# Mutations in a minibinder against a Gordonia ESX-1 secretion-associated protein

The target is an ESX-1 secretion-associated protein from Gordonia.

Target sequence: MSVEDLVYQRELWSRRAAVARECGEELGELARSLARVVEWNYFGRDCVEGQSVYDGLAALIDSGVGTLERVASDAVALAAAATGAIRELESADGVGGTLIGGQ

Starting minibinder: MTLEEILKTIESRKESLEILEKNLAEAKEFREKIKKEGGPNSELETLEKIIEFNEKSAKIVKAAINELFDQAHEINAEKVKKSLEEKKAAQ

Folding the sequences together gives this model.
């Protein structure tokens, strides 16, 4: 692999890591925003209809937050995997040889 | 990142997208029910925010799925190229 190829591959994996990290950050923020909707509007109702509506809203929010948190966590894992690919490329070509033995 | 990791993530995100779209549909049905029953504006405002966040989330997840497909294609092409180079080097 030429030096030009290594630079190209490093840029590709850096882009992949950045895209995955940005996706995770956006979805994490949306999950927190959605969770705050329940906290902000949490107040009891004195009638059965109010409680039924609240239960329905809470269920939708819980499902949405859980789903967004899962996708955000997977995005962080992908960003880490992409960063690891950069280290493997650099180690295999000897660029980061002193770092291979790192603990 | 491996092709297997990317493909596995695509499947997981498709499952998450289905949940978000189902939740969006349920929220819209709930909105119509509350409108018909004459529920208070605060419930409708809360529900509109839930719908807004689910729509935005689904759009982001769809875009992420599309980006992952592009990455999978790129990684597969790199894998095929590397395999051919190793095959030639072994000759």
């Amino acid at each position: 692999m030429s030096v030009e190829d290594l630079v190209y591959q490093r840029e590709l994996w850096s882009r992949r890591a950045a895209v995955a990290r940005e996706c995770g950050e956006e979805l994490g923020e949306l999950a927190r925003s959605l969770a705050r909707v329940v906290e902000w509007n949490y107040f009891g109702r004195d009638c059965v209809e109010g409680q039924s509506v609240y239960d329905g809203l809470a269920a939708l929010i819980d499902s949405g937050v859980g789903t967004l948190e899962r996708v955000a966590s997977d995005a962080v894992a992908l960003a880490a995997a992409a960063t690891g690919a950069i280290r493997e490329l650099e180690s295999a070509d000897g660029v980061g040889g002193t770092l291979i033995g790192g603990q | 990142m491996t092709l297997e990791e990317i493909l596995k993530t695509i499947e997981s995100r498709k499952e998450s997208l289905e949940i978000l779209e189902k939740n969006l549909a349920e929220a819209k049905e709930f909105r119509e029910k509350i409108k018909k029953e004459g529920g208070p504006n605060s419930e409708l405002e809360t529900l509109e925010k839930i719908i807004e966040f689910n729509e935005k989330s689904a759009k982001i997840v769809k875009a992420a799925i599309n980006e992952l497909f592009d990455q999978a294609h790129e990684i597969n092409a790199e894998k095929v190229k590397k395999s051919l180079e190793e095959k030639k080097a072994a000759q």

All structures and effects on binding described here are computed predictions rather than measurements.

## 1. A64R and E78K

In the binder's second helix, Ala64 grazes target Cys23 and Glu78 hydrogen-bonds to target Gln9. Mutating both is predicted to be strongly damaging, and no reliable complex emerges. Crowding by arginine or the charge reversal could be responsible.

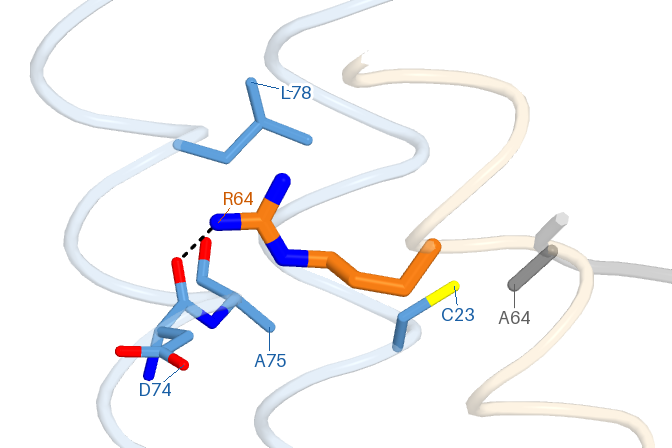
A64R near target Cys23, Asp74, Ala75 and Leu78, with the old side chain gray, the new one orange and target residues blue. Here and below, any dashes link polar atoms that lie close in one sampled model; only those that persist from model to model count as bonds in the text.

## 2. R13K, K56R and S57E

Binder Arg13, in the first helix, lies against target Val71, while Lys56 and Ser57, in the second, meet target Leu30 and Leu68. The combination is predicted to be severely damaging, leaving the binding mode uncertain. Placing a carboxylate beside leucine is a plausible cause.

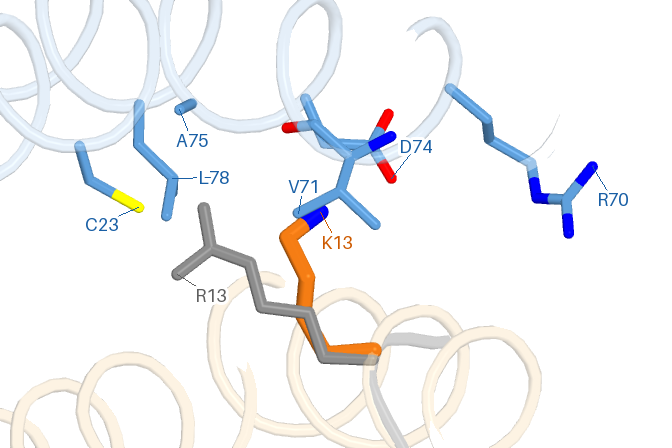
R13K overlaid on the earlier design's pose, near target Arg70, Val71, Asp74 and Leu78.

## 3. F69E

Binder Phe69, in the second helix, makes no lasting contact with the target. Its replacement is predicted to be advantageous, giving a new best design. Glu69 also stays clear of the target, and binder Glu67 loses its salt bridge to target Arg15, so the contacts do not explain the gain.

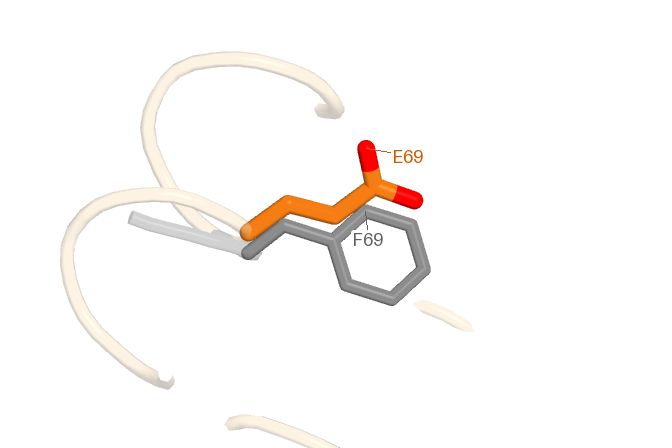
F69E, with no target residue close enough to be drawn.

## 4. T9K and T46A

Binder Thr9, in the first helix, brushes target Leu78. Thr46, in the second, hydrogen-bonds to target Asn41 and rests on Leu57. The pair is predicted to be highly advantageous and is carried forward with F69E.

Lys9 packs against target Leu78 and forms a salt bridge with Asp74, as does binder Arg13, which leaves Val71. Ala46 only grazes target Val37, but binder Ile50 now reaches Leu34 and Val37. Better charge pairing and closer packing may both contribute.

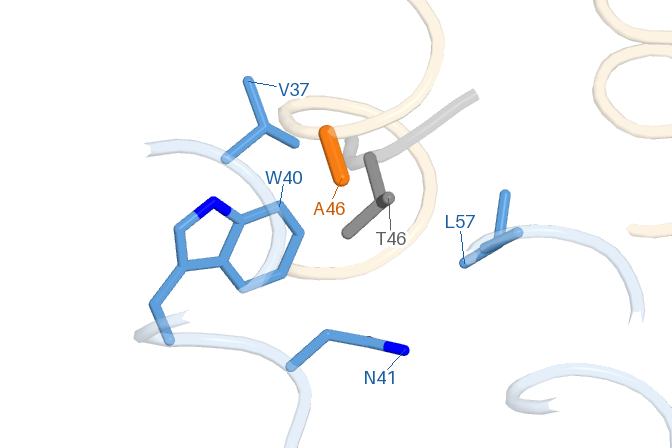
T46A among target Val37, Trp40, Asn41 and Leu57.

## 5. E45D and E74D

Binder Glu45 has no steady target partner, whereas Glu74 pairs with target Arg16. Shortening both is predicted to be tolerated, with no gain, so design 4 remains the best so far. Asp45 stays off the interface and Asp74 keeps the salt bridge, suggesting that either length suffices.

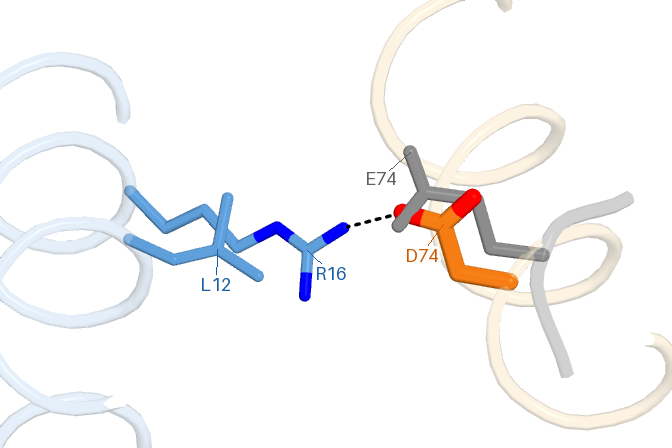
E74D beside target Leu12 and Arg16.

## 6. L20P, E26N and E43Q

Binder Leu20 packs against target Thr67 and Leu68, and Glu26 against Leu60. Binder Glu43 touches target Val53 and forms a salt bridge with Arg45. Together the mutations are predicted to be very damaging, and no dependable pose is found. Proline may disrupt the first helix, and glutamine lacks the charge for the salt bridge.

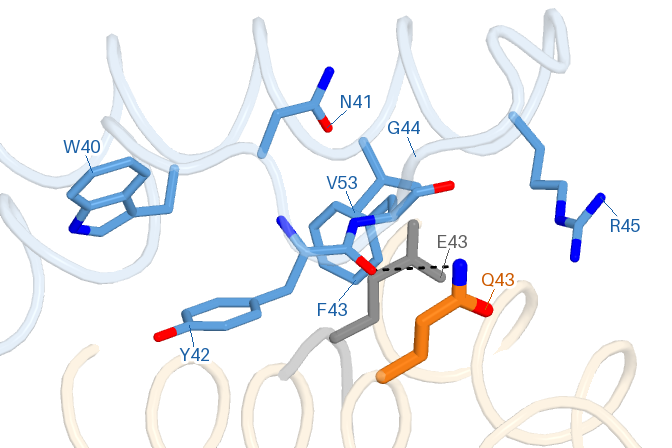
E43Q near target Asn41, Phe43, Arg45 and Val53.

## 7. S16V, E26M and E74Q

Binder Ser16 skims target Thr67 and Val71, Glu26 contacts Leu60, and Glu74 pairs with Arg16. This design is predicted to be strongly damaging, with no credible placement on the target. Neutralizing the partner of Arg16 may matter, although that change is not tested alone.

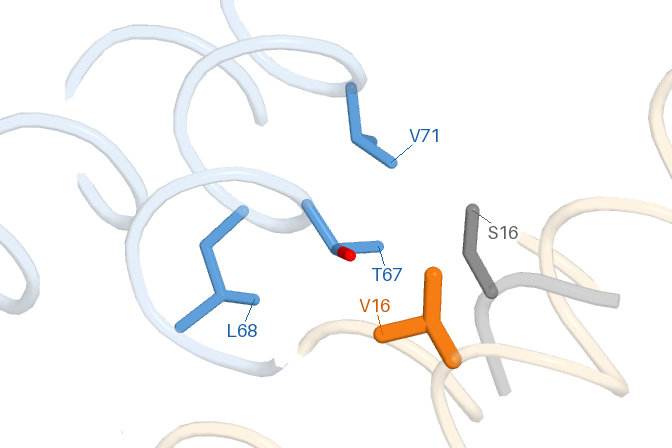
S16V beside target Thr67, Leu68 and Val71.

## 8. F30Y and E74D

Binder Phe30, in the first helix, rests on target Gly56, and Glu74 pairs with target Arg16. Both mutations together are predicted to be tolerated, leaving the best design so far unchanged. Tyr30 and Asp74 keep those contacts. Glycine's lack of a side chain probably leaves room for either ring.

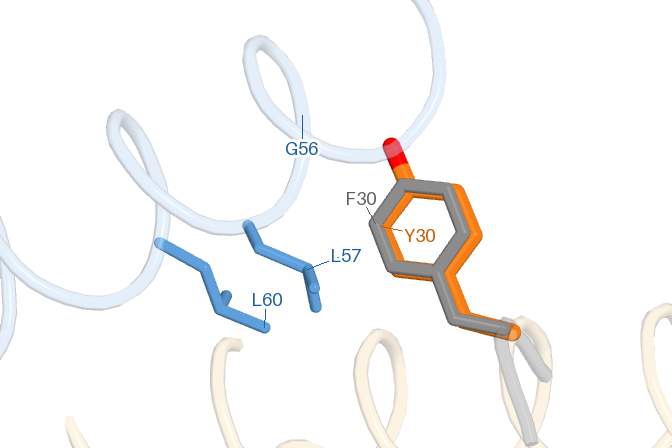
F30Y facing target Gly56, Leu57 and Leu60.

## 9. M1V, F53I and I60M

The binder's N-terminal Met1 touches target Leu78. Binder Phe53 covers target Leu30, Ser33, Leu34 and Val37, and Ile60 meets Cys23, Glu26 and Leu27. The set is predicted to be neutral and is not kept. Val1 shifts to target Trp13 and Ala81, Ile53 gives up Val37, and Met60 gives up Cys23. These sites seem to accept varied nonpolar shapes.

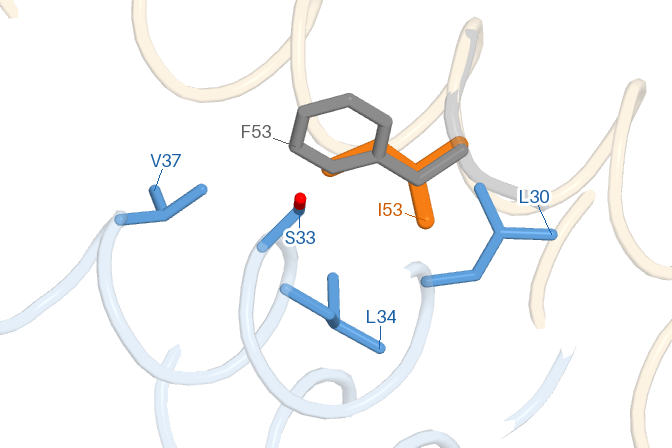
F53I against target Leu30, Ser33, Leu34 and Val37.

## 10. E43D and S57I

Binder Glu43 contacts target Val53 and pairs with Arg45, while Ser57 sits against target Leu68. The predicted effect is severely damaging, and the complex cannot be modelled with confidence. Aspartate may fall short of Arg45, or isoleucine may overfill the space around serine.

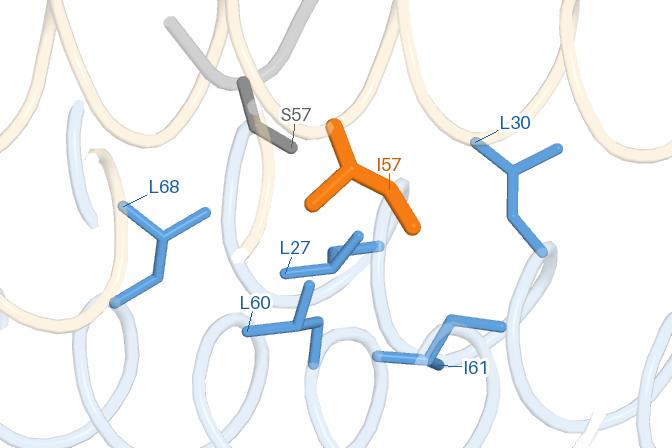
S57I among target Leu27, Leu30, Leu60, Ile61 and Leu68.

## 11. S16D and E26R

Binder Ser16 lightly touches target Thr67 and Val71, and Glu26 lies on target Leu60. The mutations are predicted to be tolerated, and design 4 stays in place. Asp16 packs against Thr67 and Val71 and adds a salt bridge to target Arg70, without a net gain. Arg26 still meets Leu60, suggesting that this contact accepts either charge.

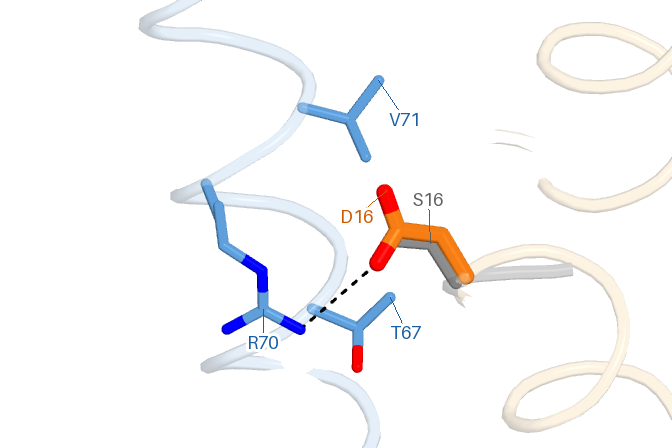
S16D beside target Thr67, Arg70 and Val71.

## 12. N23K

Binder Asn23, in the first helix, packs against target Leu60 and hydrogen-bonds to Ser63. This single mutation is predicted to be highly damaging. Lys23 touches Ser63 but loses the hydrogen bond and Leu60. Binder Glu26 also leaves Leu60, and Lys9 and Arg13 lose their salt bridges to target Asp74. A long, charged side chain here may displace the helix.

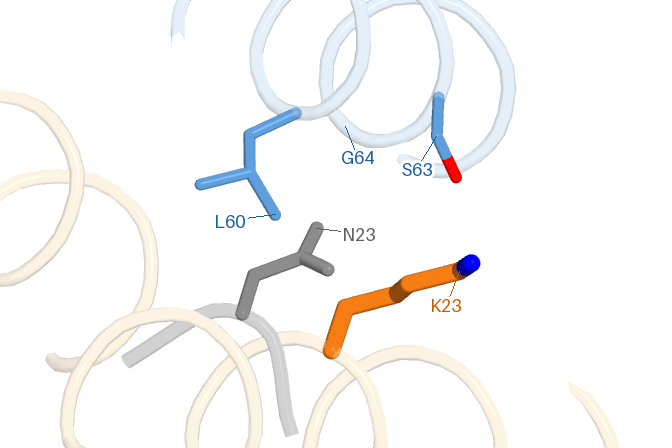
N23K near target Leu60, Ser63 and Gly64.

## 13. I50Q

Binder Ile50, in the second helix, sits among target Leu34, Val37, Leu57 and Ile61. Glutamine is predicted to be strongly damaging, yielding no trustworthy pose. This hydrophobic pocket probably leaves a buried amide without hydrogen-bond partners.

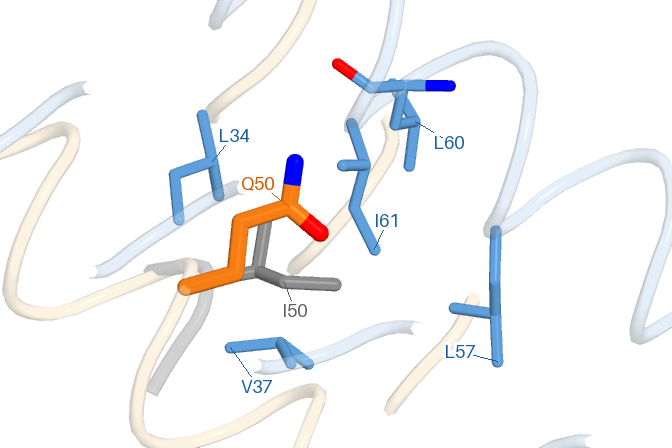
I50Q overlaid on the earlier design's pose, among target Leu34, Val37, Leu57 and Ile61.

## 14. A46E, S57F and E74W

Binder Ala46 grazes target Val37, Ser57 meets Leu68, and Glu74 pairs with Arg16. Enlarging all three is predicted to be very damaging, and the binding mode becomes unclear. Every larger residue tried at binder position 57 accompanies such a loss, which suggests limited room, but other mutations are always present.

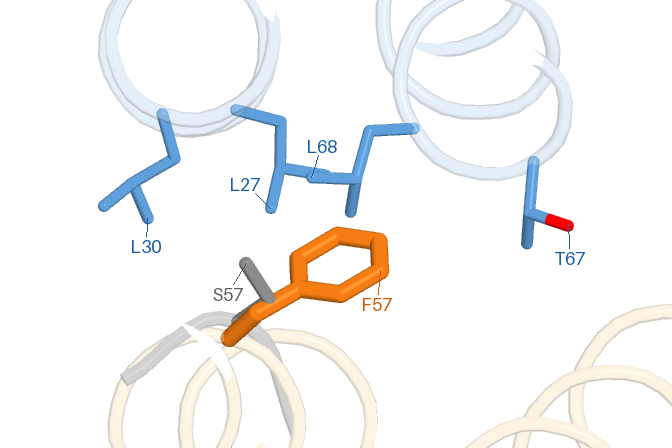
S57F overlaid on the earlier design's pose, near target Leu27, Leu30, Thr67 and Leu68.

## 15. I50V

Binder Ile50 contacts target Leu34, Val37, Leu57 and Ile61. Valine is predicted to be tolerated, though it does not displace the best design so far. Val50 retains Leu34 and Ile61. Taken with I50Q, this suggests that nonpolar character matters more than filling the pocket completely.

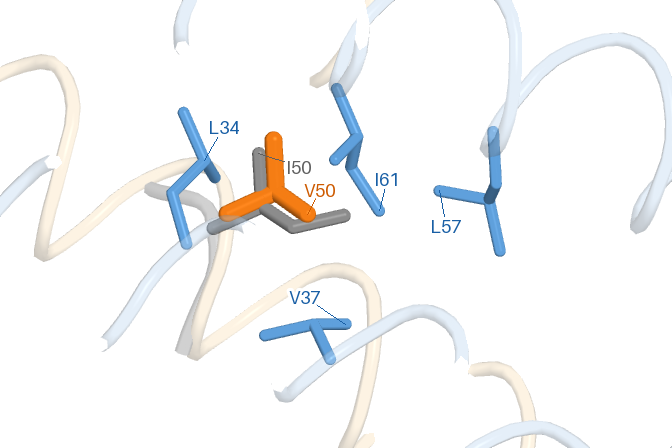
I50V among target Leu34, Val37, Leu57 and Ile61.

## 16. R13F, V61I and E74D

Binder Arg13 pairs with target Asp74, Val61 packs against Leu27, and Glu74 pairs with Arg16. The combination is predicted to be advantageous, and all three mutations are carried forward.

Phe13 trades the salt bridge for packing on target Val71, Asp74 and Leu78. Ile61 keeps target Leu27 and adds Val71, while binder Asp74 still pairs with Arg16. Since E74D appears in neutral designs, the gain more likely comes from added nonpolar packing, though the shares of Phe13 and Ile61 are unknown.

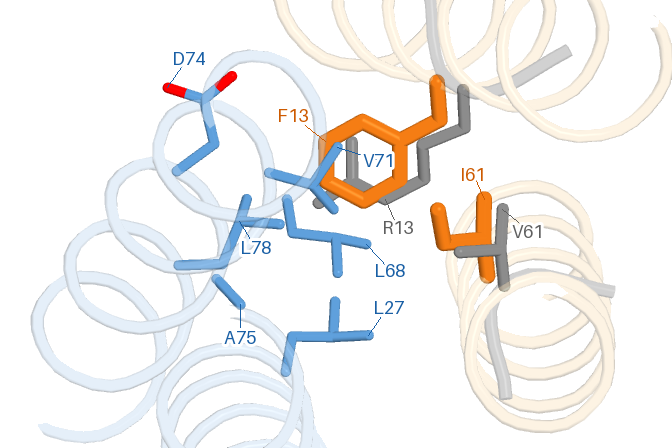
R13F and V61I near target Leu27, Val71, Asp74 and Leu78.

## 17. N23H, A27L and Q71W

Binder Asn23 meets target Leu60 and hydrogen-bonds to Ser63, Ala27 brushes Leu60, and Gln71 lies against Trp13 and Arg16. The predicted effect is neutral, so design 16 remains the best so far.

His23 touches both of asparagine's partners without the hydrogen bond, Leu27 packs on target Leu60, and Trp71 extends to target Leu78 and Ala82. Binder Phe30 and Leu47 lose target Gly56 and Leu57, respectively, perhaps offsetting these additions.

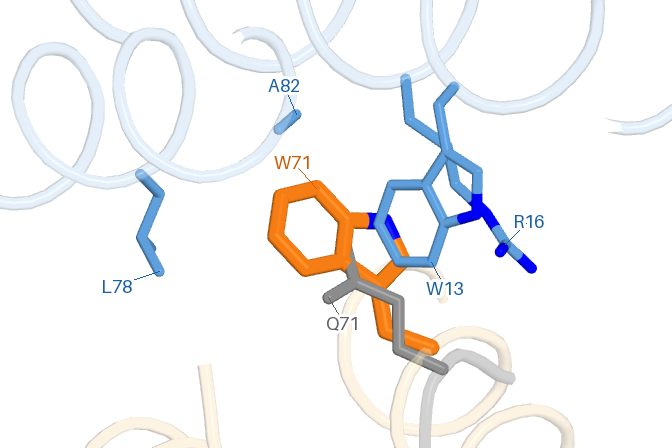
Q71W among target Trp13, Arg16, Leu78 and Ala82.

## 18. S16H, I60M and D70W

Binder Ser16 skims target Thr67 and Val71, Ile60 packs against Cys23, Glu26 and Leu27, and Asp70 grazes Arg16. These mutations are predicted to be damaging and are not kept. His16 packs on target Thr67, Arg70 and Val71, while Met60 and Trp70 keep their predecessors' partners. The contacts offer no clear reason for the decline.

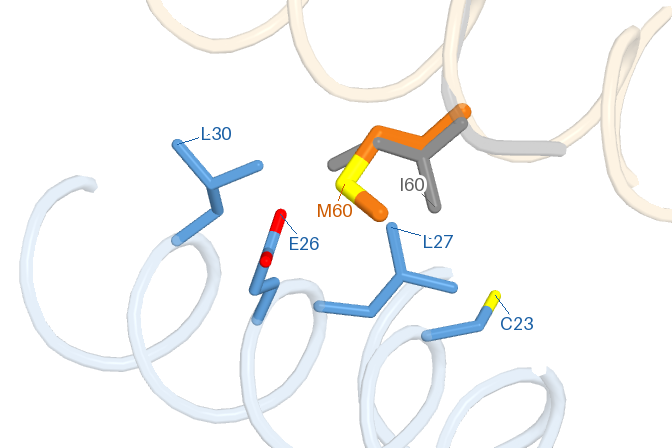
I60M beside target Cys23, Glu26, Leu27 and Leu30.

## The final design and what the target favors

Design 16 is the best overall. It carries T9K, R13F, T46A, V61I, F69E and E74D, and its confidently modelled interface is predicted to be far better than that of the starting design.

Final sequence: MTLEEILKKIESFKESLEILEKNLAEAKEFREKIKKEGGPNSELEALEKIIEFNEKSAKIIKAAINELEDQAHDINAEKVKKSLEEKKAAQ

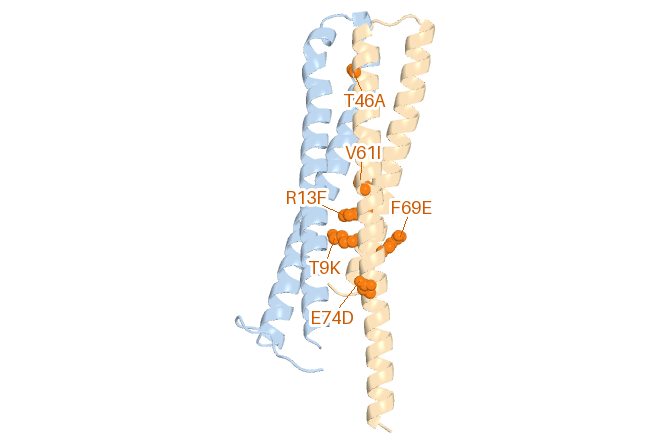
The final complex, with the target pale blue, the binder pale orange and side chains that differ from the start as orange spheres.

The predictions favor two binder helices laying nonpolar side chains along the target's helices. Binder position 50 needs a hydrophobic residue, isoleucine or valine, facing target Leu34 and Ile61. Around it, binder positions 20, 30, 53 and 60 supply aliphatic or aromatic packing. Binder Phe13 and Ile61 are favored together around target Val71.

Charge pairing complements this surface, with binder Lys9 facing target Asp74, an acid at binder position 74 facing Arg16, and binder Glu67 facing Arg15. Asparagine suits binder position 23, beside target Leu60 and Ser63, and histidine is tolerated there in combination.

The clearest things to avoid are glutamine at binder position 50 and lysine at 23. Evidence from combined mutations also favors keeping positions 46, 57 and 64 small, retaining Glu43, and keeping proline out of the first helix.